# Sequence changes at the interface between an antibody Fv and an anti-sigma factor antagonist

The target was an anti-sigma factor antagonist from Mycolicibacterium; the sequence shown may be one domain of it.

Target sequence: MVVLTATGVIDSTTAPALYGAAAVAVKKDPEGFVFDFTTVELLTSAGIQVLITTMRMLGPDVGFAVAADGPATSRQLETTGVTEHIGLHPTLERALDAVTGRSAQS

Starting heavy and light variable chains, each numbered sequentially from its first residue: VH: QVHLVQSGSELKKPGASVKVSCKASGYSFSRYTVKWVRQAPGQGLEWMGWIWDLFRETAYAQGFTGRFVFSLDTSVDTAFLEISSLKTEDTGIYYCATSGYPSNKRSSPFPWLMAVWGRGTLVTVSS VL: QSVLTQPPSASGTPGQSVNISCSGSSSDIGKRYKYWYQQLPGTAPKLLIYRNSQRLSGVPDRFSGSKSDTSASLAISGLRSEDEADYYCATRNLKHSLWLFGGGTKLTVL

Structure prediction before any mutation:
């Protein structure tokens, strides 16, 4: 299980570092992967590209989710339609539950 | 509810081709992968690979990288497996499978589950 | 070559418990989450257990999964004649984003 936490602004100047961290984590062959954006202040299209690219690198059978609950993060993901393909959850705990399948048992 | 309906049995000679279909109802392949599994007579389950429409990608297990082709028509939610240059050792039951929803829940499917399976298509290759 | 090893057969009498083991050929494969499928004669496989121990909705609680380090086990308590089937463990082959099945265990209820 991998959790990558980001803070502040994810834009064209900061997204390369996030992508680099994601690429390293993908090489560990995780059974699940969560981006924790609950403390991200602004998510731009550059950050959304990191999400999509990371999902593709993981493959279709790795649980993948984003934790975010703010107008400059979760709403941006919803309005772009990315949530049709990527699980979005208001808290890290709910994102982890979704990726691990704990809620499916109840 | 999600159901996968596979095409009927096929009897073929070595060197021919076959195309197996797998149609979804109550489900859209545009969001999820379709997975393929072979079972030779009296043998175990053998993973073949997947097709993932979102990125237009396929992956094939070792031994399935030449004569086996997965394709998908999302306009009619139908996946296809085509096998060319058939050999007698291709005889077996071919299953399609996909992720499903947890019972009585409205959550997203779990992509790491193979919870929904077709009934299988028997392909017999005999001279 | 990655392999999941299961006993080729297992047996029990009605009311007893049985365990079916699953072990990986390497530590990496052995430590991954295990999934268990039941295949009744003439039917498609049915998912019972996911992520080592989680029962899929509608699966009786007499089916349970466990894992210790690199060895996984499916336990069936209160054995019934309808449990006579083939049982497969599975895991994800992470190097190729593909799945790997064990060889299967034929369970006979005597």
């Amino acid at each position: 299980m991998v959790v990558l936490t980001a803070t502040g602004v994810i834009d064209s100047t900061t997204a390369p570092a996030l992508y680099g961290a994601a690429a390293v984590a993908v090489k560990k062959d995780p059974e699940g992967f969560v981006f924790d954006f609950t403390t991200v202040e602004l998510l731009t299209s550059a950050g959304i590209q990191v999400l999509i690219t990371t999902m593709r690198m993981l493959g279709p059978d790795v649980g993948f989710a984003v934790a975010a609950d703010g107008p400059a993060t979760s709403r941006q993901l919803e309005t772009t339609g990315v949530t049709e393909h990527i699980g979005l959850h208001p808290t890290l705990e709910r994102a982890l539950d979704a990726v691990t399948g704990r809620s499916a048992q109840s | 509810q999600v159901h996968l309906v596979q095409s009927g049995s096929e009897l073929k000679k070595p060197g021919a081709s076959v195309k197996v279909s797998c149609k979804a109802s109550g489900y859209s392949f545009s969001r999820y992968t379709v997975k393929w599994v072979r079972q030779a007579p009296g043998q175990g389950l053998e993973w073949m690979g997947w097709i993932w429409d979102l990125f237009r990608e396929t992956a094939y297990a070792q031994g399935f990288t030449g004569r086996f082709v997965f394709s998908l028509d999302t306009s009619v939610d139908t996946a296809f497996l085509e096998i060319s240059s058939l050999k007698t050792e291709d005889t077996g039951i071919y299953y399609c499978a996909t992720s499903g929803y947890p019972s009585n829940k409205r959550s997203s499917p779990f992509p790491w589950l193979m919870a929904v399976w077709g009934r299988g298509t028997l392909v017999t290759v005999s001279s | 070559q990655s392999v999941l090893t299961q006993p080729p057969s297992a047996s029990g009498t009605p009311g007893q418990s049985v365990n079916i083991s699953c072990s990986g050929s390497s530590s990496d494969i052995g430590k991954r989450y295990k999934y268990w499928y039941q295949q009744l004669p003439g039917t498609a496989p049915k998912l019972l257990i996911y992520r080592n121990s989680q029962r899929l909705s509608g699966v009786p609680d007499r089916f349970s999964g466990s894992k210790s380090d690199t060895s996984a086990s499916l336990a069936i308590s209160g054995l019934r004649s309808e449990d006579e089937a083939d049982y497969y463990c599975a895991t994800r082959n992470l190097k190729h984003s593909l799945w790997l099945f064990g060889g299967g265990t034929k369970l006979t209820v005597l």

Every structure and every outcome below was computed, with a model's score of the interface standing in for binding; nothing was measured.

## Heavy-chain loops and the light-chain edge

Round 1 combined two heavy-chain swaps, R31G in CDR-H1 and P111D in CDR-H3. Heavy R31 had only grazed target E84, and heavy P111 had sat loosely near target P60, D61 and V62. The variant was superior by the score and became the running best. Yet heavy G31 came only loosely near target H85, and heavy D111 only near P60. Neither swap built a firm contact, so the contacts do not explain the gain, nor do they show which swap mattered.

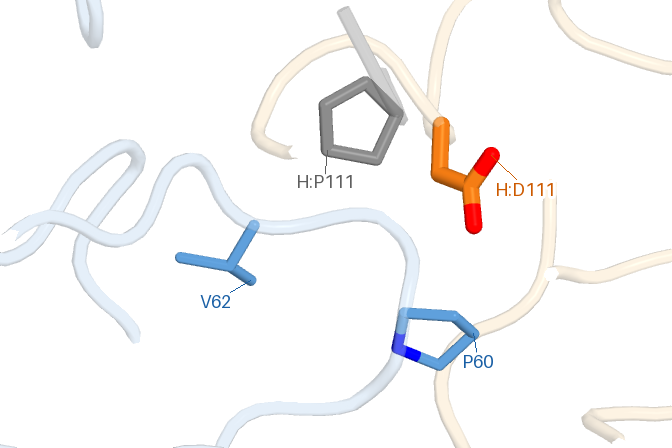
Close-up of heavy P111D with target P60 and V62; the old side chain is gray, the new one orange and the target's residues blue. Dashes in these pictures mark polar contacts in a single prediction; some don't hold up in repeat predictions, and the text doesn't count them.

Round 2 paired heavy F55G, in CDR-H2, with light S97K, in CDR-L3. Heavy F55 had lain against target I52, M55 and R56, while light S97 had made only faint contact with L58, G59, P60 and D61. The predicted effect was strongly negative, and the running best stayed in place. Light K97 did gain a hydrogen bond to the backbone of target M57 and contact with G59, and light L94 settled against E31. Heavy G55 kept only a hydrogen bond from its own backbone to target R56. Nearby, heavy E57 lost its salt bridge and its packing with R56, and heavy W112 lost G63. The likely reason is that glycine has no side chain to replace the phenylalanine ring, though the two swaps were not separated.

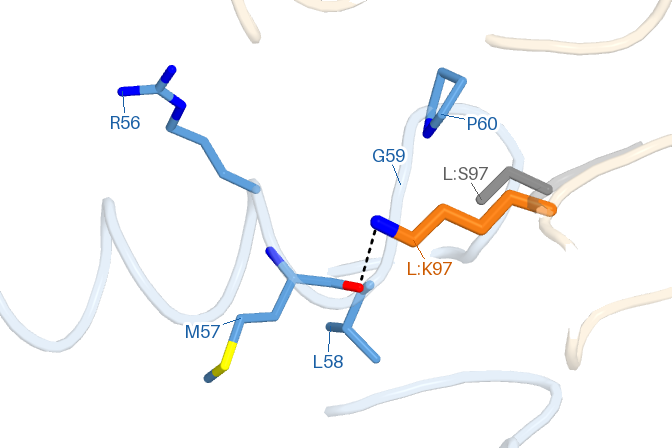
Close-up of light S97K with target R56, M57, L58, G59 and P60.

Round 3 brought together heavy D111E, light R32Q in CDR-L1 and light Y50E, a framework position beside CDR-L2. Heavy D111 had touched target P60 only lightly. The side chain of light R32 had hydrogen-bonded to the backbone of D29 and rested on E31, and that of light Y50 had hydrogen-bonded to the backbone of G101. This variant ranked worse than the running best, which was kept. Heavy E111 still only skimmed P60, light Q32 was left with a weak contact to E31, and light E50 held nothing lastingly. Glutamine lacks arginine's positive charge, a probable handicap beside the acidic D29 and E31. However, the whole pose also shifted, so the loss cannot be pinned on one swap.

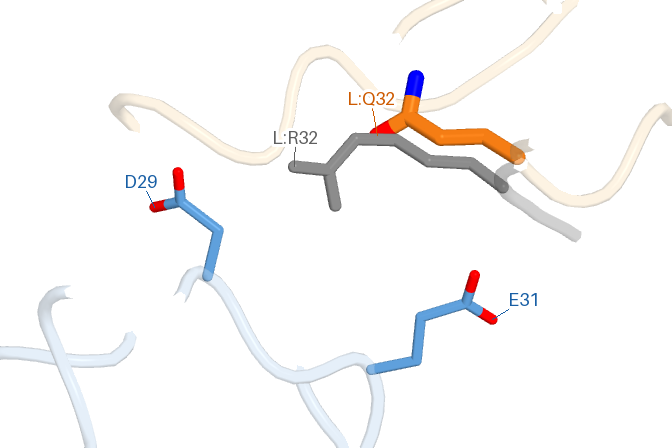
Close-up of light R32Q with target D29 and E31.

## CDR-H3 and the A98 to Q105 stretch

Round 4 made three swaps: heavy P109V and W112T, both in CDR-H3, and light L94T in CDR-L3. Heavy P109 had lightly met target A98, heavy W112 had packed against D61 and G63, and light L94 had covered D29, P30 and V62. By the score the trio was superior, and it was carried forward as the running best. Heavy V109 now shared a backbone-to-backbone hydrogen bond with A98 and leaned on G101, while heavy T112 contacted D61 and V62. Light T94 hydrogen-bonded to D29 and stayed packed against it, and light R92 gained a hydrogen bond to the backbone of P30. Threonine's polar side chain probably suits acidic D29 better than leucine's greasy one, but the round does not divide the credit among the three.

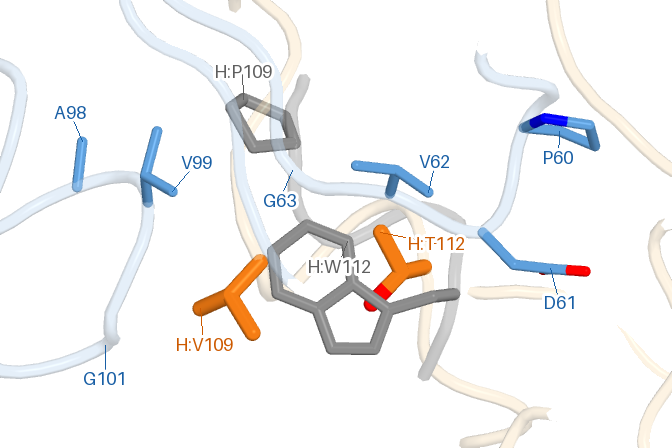
Close-up of heavy W112T and heavy P109V with target P60, D61, V62, G63, A98, V99 and G101.

Round 5 tested light Q54L, in CDR-L2, with light K95S, in CDR-L3. Light Q54 had come only loosely near target G101, and light K95 had made no lasting contact. The score was essentially unchanged, so the running best stood. Light L54 now packed against G101 and Q105, and the backbone of light S95 hydrogen-bonded to D29. The contacts do not explain why these additions brought no predicted gain.

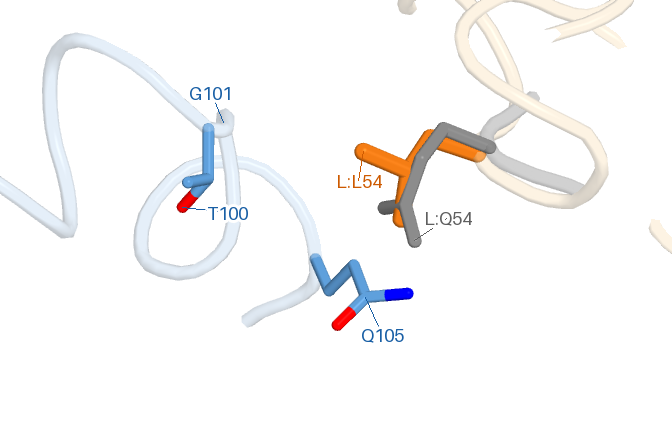
Close-up of light Q54L with target T100, G101 and Q105.

Round 6 changed three CDR-H3 residues at once: heavy S103T, S108N and F110D. Heavy S103 had brushed target E84, heavy S108 had rested on A98, and heavy F110 had packed against Q105. The variant ranked level with the running best and did not replace it. None of the three new residues held a stable contact, and heavy V109 lost its backbone hydrogen bond with A98. The likely reading is that these contacts at the loop's edge contributed little to the predicted binding.

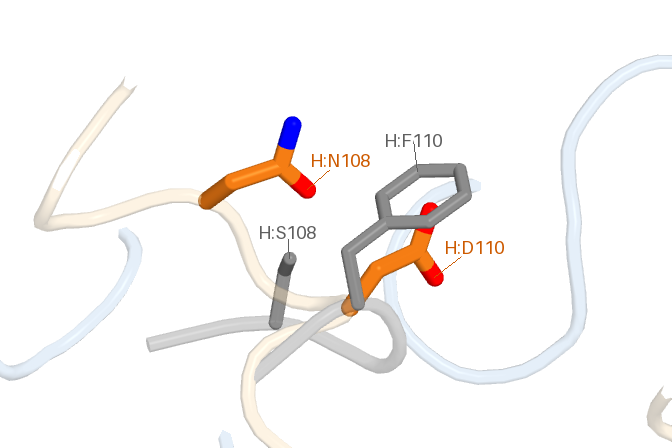
Close-up of heavy S108N and heavy F110D, with the old binder laid onto the new pose and no target residue close enough to be drawn.

Round 7 stayed in CDR-H3 with heavy S107N and V109A. The side chain of heavy S107 had hydrogen-bonded to the backbone of target F64; heavy V109 had joined A98 backbone to backbone and packed against G101. No real change was predicted, and the running best remained. Heavy N107 only grazed A98 and A104, while heavy A109 kept the backbone bond but lost the packing on G101. Alanine is smaller than valine, which probably accounts for that lost contact, and the score seemed indifferent to it.

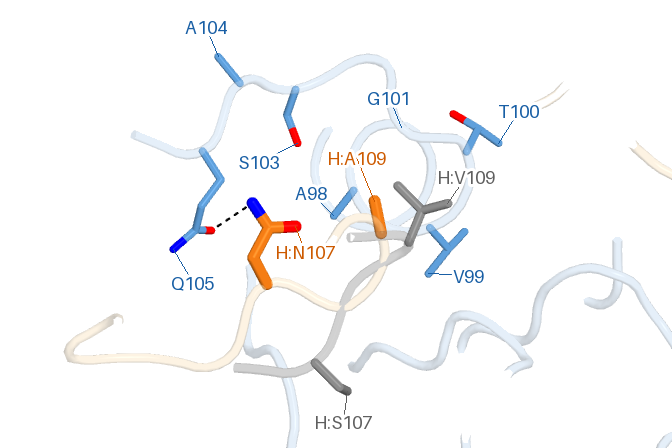
Close-up of heavy V109A and heavy S107N with target A98, V99, T100, G101, S103, A104 and Q105.

Round 8 joined heavy F110Y to heavy D111L. As before, heavy F110 had packed against target Q105 and heavy D111 had lightly touched P60. The outcome was neutral, leaving the running best as it was. Heavy Y110 held no stable contact, heavy L111 came loosely near P60 and H85, and heavy Y32 newly packed against H85. That new contact may have offset the one lost at Q105.

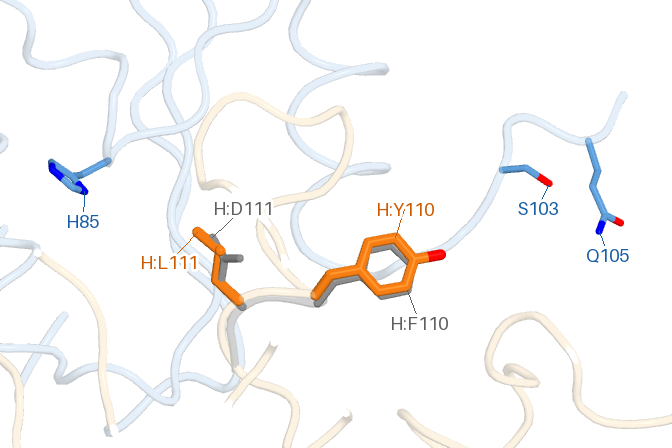
Close-up of heavy F110Y and heavy D111L with target H85, S103 and Q105.

## CDR-H2 and its light-chain counterparts

Round 9 set heavy L54S, in CDR-H2, beside heavy K105R, in CDR-H3. Heavy L54 had packed against target M55 and H85; heavy K105 had made no lasting contact. The pair was expected to hurt binding, and the running best was retained. Heavy S54 met H85 only faintly, heavy R105 still reached nothing, and heavy R106 newly packed against E84. Serine is smaller and more polar than leucine, a likely drawback next to M55. Position 105 had no contact before or after, which makes L54S the likelier cause, though not a proven one.

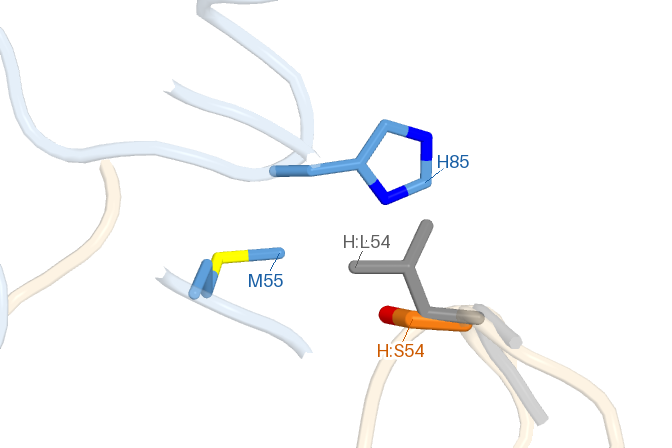
Close-up of heavy L54S with target M55 and H85.

Round 10 held two light-chain swaps, R55M in CDR-L2 and S97N in CDR-L3. The backbone of light R55 had hydrogen-bonded to target Q105, and light S97 had made no lasting contact. The variant was neither superior nor inferior by the score, so nothing was carried forward. Light M55 lost the bond to Q105, and light N97 lightly met G59 and P60. That backbone bond probably mattered little to the prediction.

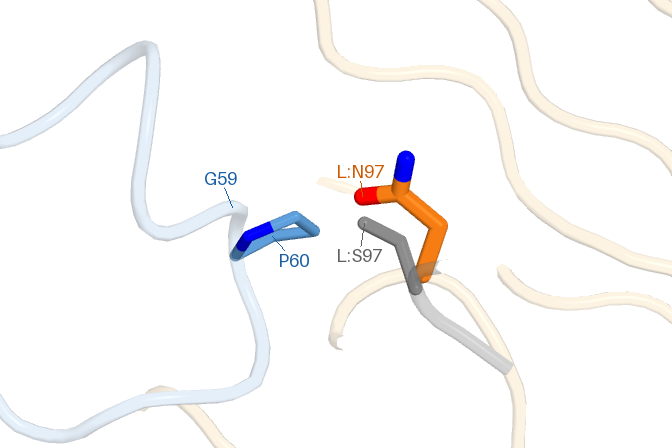
Close-up of light S97N with target G59 and P60.

Round 11 put heavy G31H in CDR-H1 together with light R51L in CDR-L2. Heavy G31 had lain loosely near target H85. The side chain of light R51 had hydrogen-bonded to the backbones of E31 and V99 and packed against T100. The predicted effect was negligible, and the running best held. Heavy H31 now packed against H85, and heavy R106 gained a hydrogen bond to the backbone of E84, while light L51 kept only a slight contact with T100. Leucine cannot hydrogen-bond through its side chain, but the new heavy-chain contacts may have made up for that.

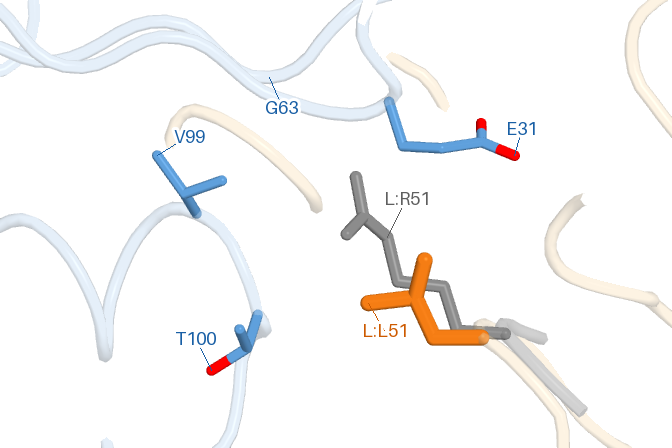
Close-up of light R51L with target E31, G63, V99 and T100.

Round 12 altered two heavy-chain residues, K35Y in CDR-H1 and W52E in CDR-H2. Heavy K35 had formed a salt bridge with target D61, and heavy W52 had covered M55, R56, G59 and P60. This variant was inferior by a large margin, and the running best was kept. The model no longer placed the binder reliably, so there were no new contacts to read. Tyrosine offers no positive charge to D61, and glutamate lacks tryptophan's broad aromatic surface; either loss, or both, may lie behind the result.

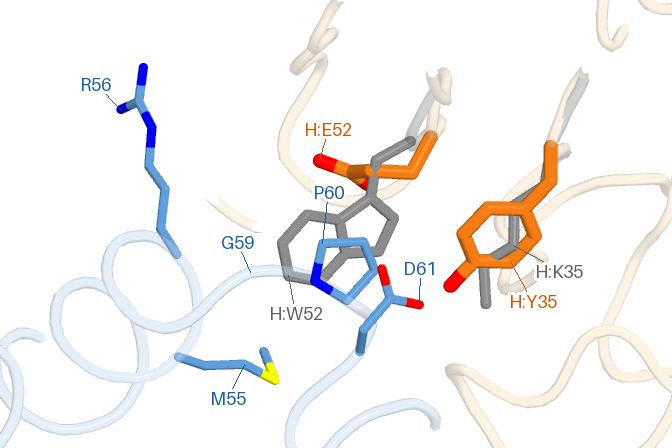
Close-up of heavy W52E and heavy K35Y, with the variant laid onto the earlier design's pose and target M55, R56, G59, P60 and D61 drawn.

## The R56 face and the acidic D29 to E31 edge

Round 13 combined heavy F55G with light R32Y and light Y50F. Heavy F55 had packed against target I52, M55 and R56. Light R32 had formed a salt bridge with D29 and rested on E31, and light Y50 had hydrogen-bonded to Q105. The predicted effect was strongly negative, and the running best did not change. Heavy G55 only skimmed R56, and heavy E57 again lost its salt bridge and packing there. Light Y32 hydrogen-bonded to D29 and packed against D29 and E31, while light F50 lightly met G101. Losing the ring at heavy 55 is a likely cause, since round 2 shared that swap and fell just as heavily, but the light-chain swaps may have added to the loss.

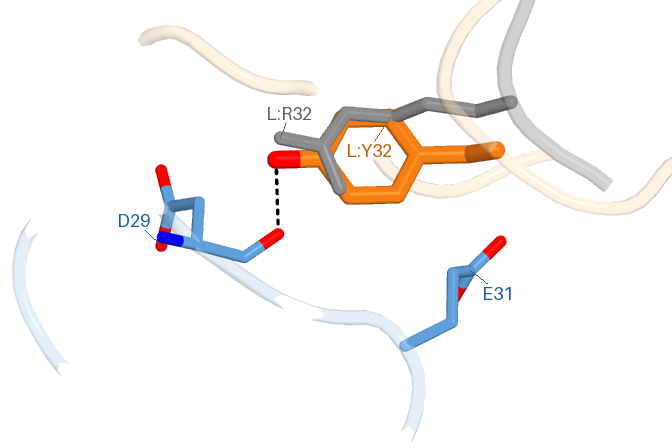
Close-up of light R32Y with target D29 and E31.

Round 14 paired light Q54T with light R92N. Light Q54 had only grazed target G101. Light R92 had been far busier: its side chain hydrogen-bonded to the backbones of P30 and D61, formed a salt bridge with E31 and packed against D61. Even so, the variant ranked about equal to the running best, which stayed. Light T54 held no lasting contact, light N92 came only loosely near D61, and light R32 lost its salt bridge with D29. In return, heavy R106 packed against E84, light T94 against V62 and light K95 against D29. These new contacts may have compensated for the lost charge pairing.

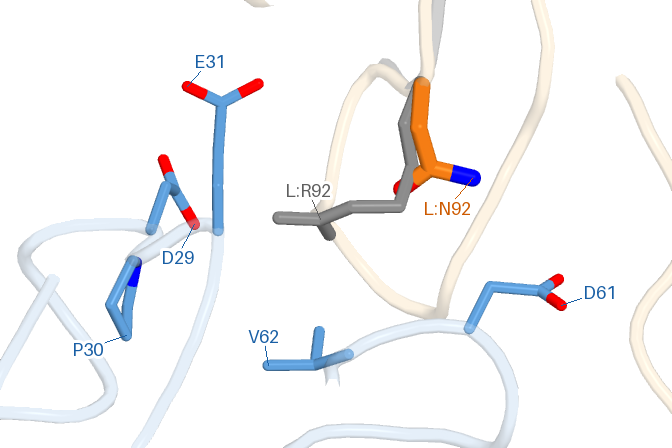
Close-up of light R92N with target D29, P30, E31, D61 and V62.

Round 15 made heavy F55L, light Y50P and light W99F together. Heavy F55 had packed against target I52, M55 and R56, light Y50 had hydrogen-bonded to Q105, and light W99 had both hydrogen-bonded to D61 and packed against it. The variant ranked far worse, and the running best was left standing. Heavy L55 kept M55 and R56 but lost I52, light P50 held nothing, and light F99 kept only its packing on D61. Heavy F110 gained P60, but heavy V109 lost its backbone bond with A98, heavy T112 lost V62, and light D28 came close to the like-charged D29. Phenylalanine's side chain cannot replace tryptophan's hydrogen bond, one plausible contributor among several.

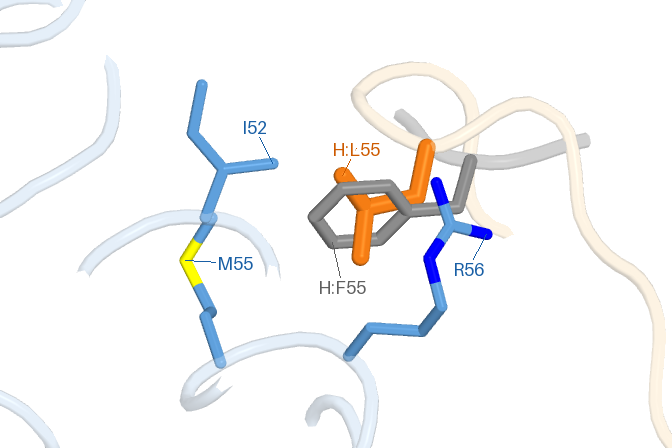
Close-up of heavy F55L with target I52, M55 and R56.

The best design overall was therefore the one reached in round 4, which also ranked better than the start. It carried heavy R31G, P109V, P111D and W112T, and light L94T.

Final heavy and light variable chains: VH: QVHLVQSGSELKKPGASVKVSCKASGYSFSGYTVKWVRQAPGQGLEWMGWIWDLFRETAYAQGFTGRFVFSLDTSVDTAFLEISSLKTEDTGIYYCATSGYPSNKRSSVFDTLMAVWGRGTLVTVSS VL: QSVLTQPPSASGTPGQSVNISCSGSSSDIGKRYKYWYQQLPGTAPKLLIYRNSQRLSGVPDRFSGSKSDTSASLAISGLRSEDEADYYCATRNTKHSLWLFGGGTKLTVL

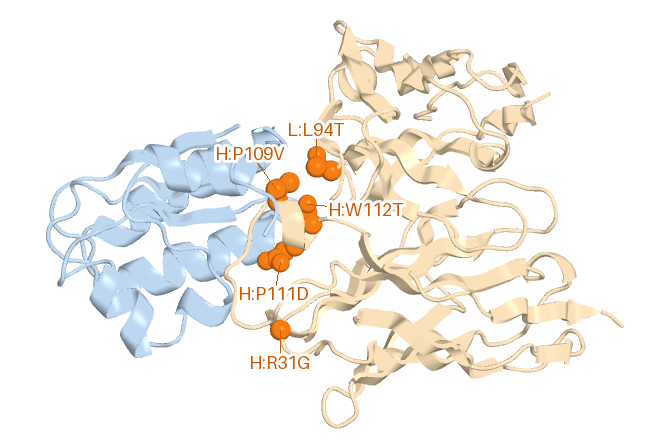
The whole final complex, with the target in pale blue, the binder in pale orange and the side chains that differ from the start as orange spheres.

## What this target wants from a binder

The predictions favor a firm CDR-H2 grip on the target's I52, M55 and R56. Heavy 55 should stay phenylalanine: glycine twice and leucine once all came with large predicted losses, though always alongside other swaps. Heavy E57 pairs its negative charge with R56, and that pairing vanished in both glycine rounds. Heavy 54 appears to need a greasy side chain near M55 and H85, not a small polar one. Heavy W52 and K35 look important as a broad aromatic surface and a positive charge facing D61, but they were changed only once, and together.

On the light chain, arginine at 32 suits acidic D29 and E31. Tyrosine at 50 and tryptophan at 99 are also best kept. Every swap at these three positions fell in a losing round, but none was tested alone.

Other positions look forgiving. Heavy 103, 107, 108 and 110, and light 51, 54, 55 and 92, all accepted swaps with little predicted change, even where contacts disappeared. Valine at heavy 109 and threonine at heavy 112 and light 94 arrived together in a winning round, so their separate worth is unknown; alanine at 109 scored about as well as valine. At heavy 111, aspartate came in with a gain and leucine was neutral, while glutamate appeared only in a losing round.

What to avoid, then, is trimming the heavy 55 ring, placing acid at heavy 52, or stripping positive charge from heavy 35 and light 32. Added contacts alone are a poor guide, since several rounds gained them without any predicted benefit.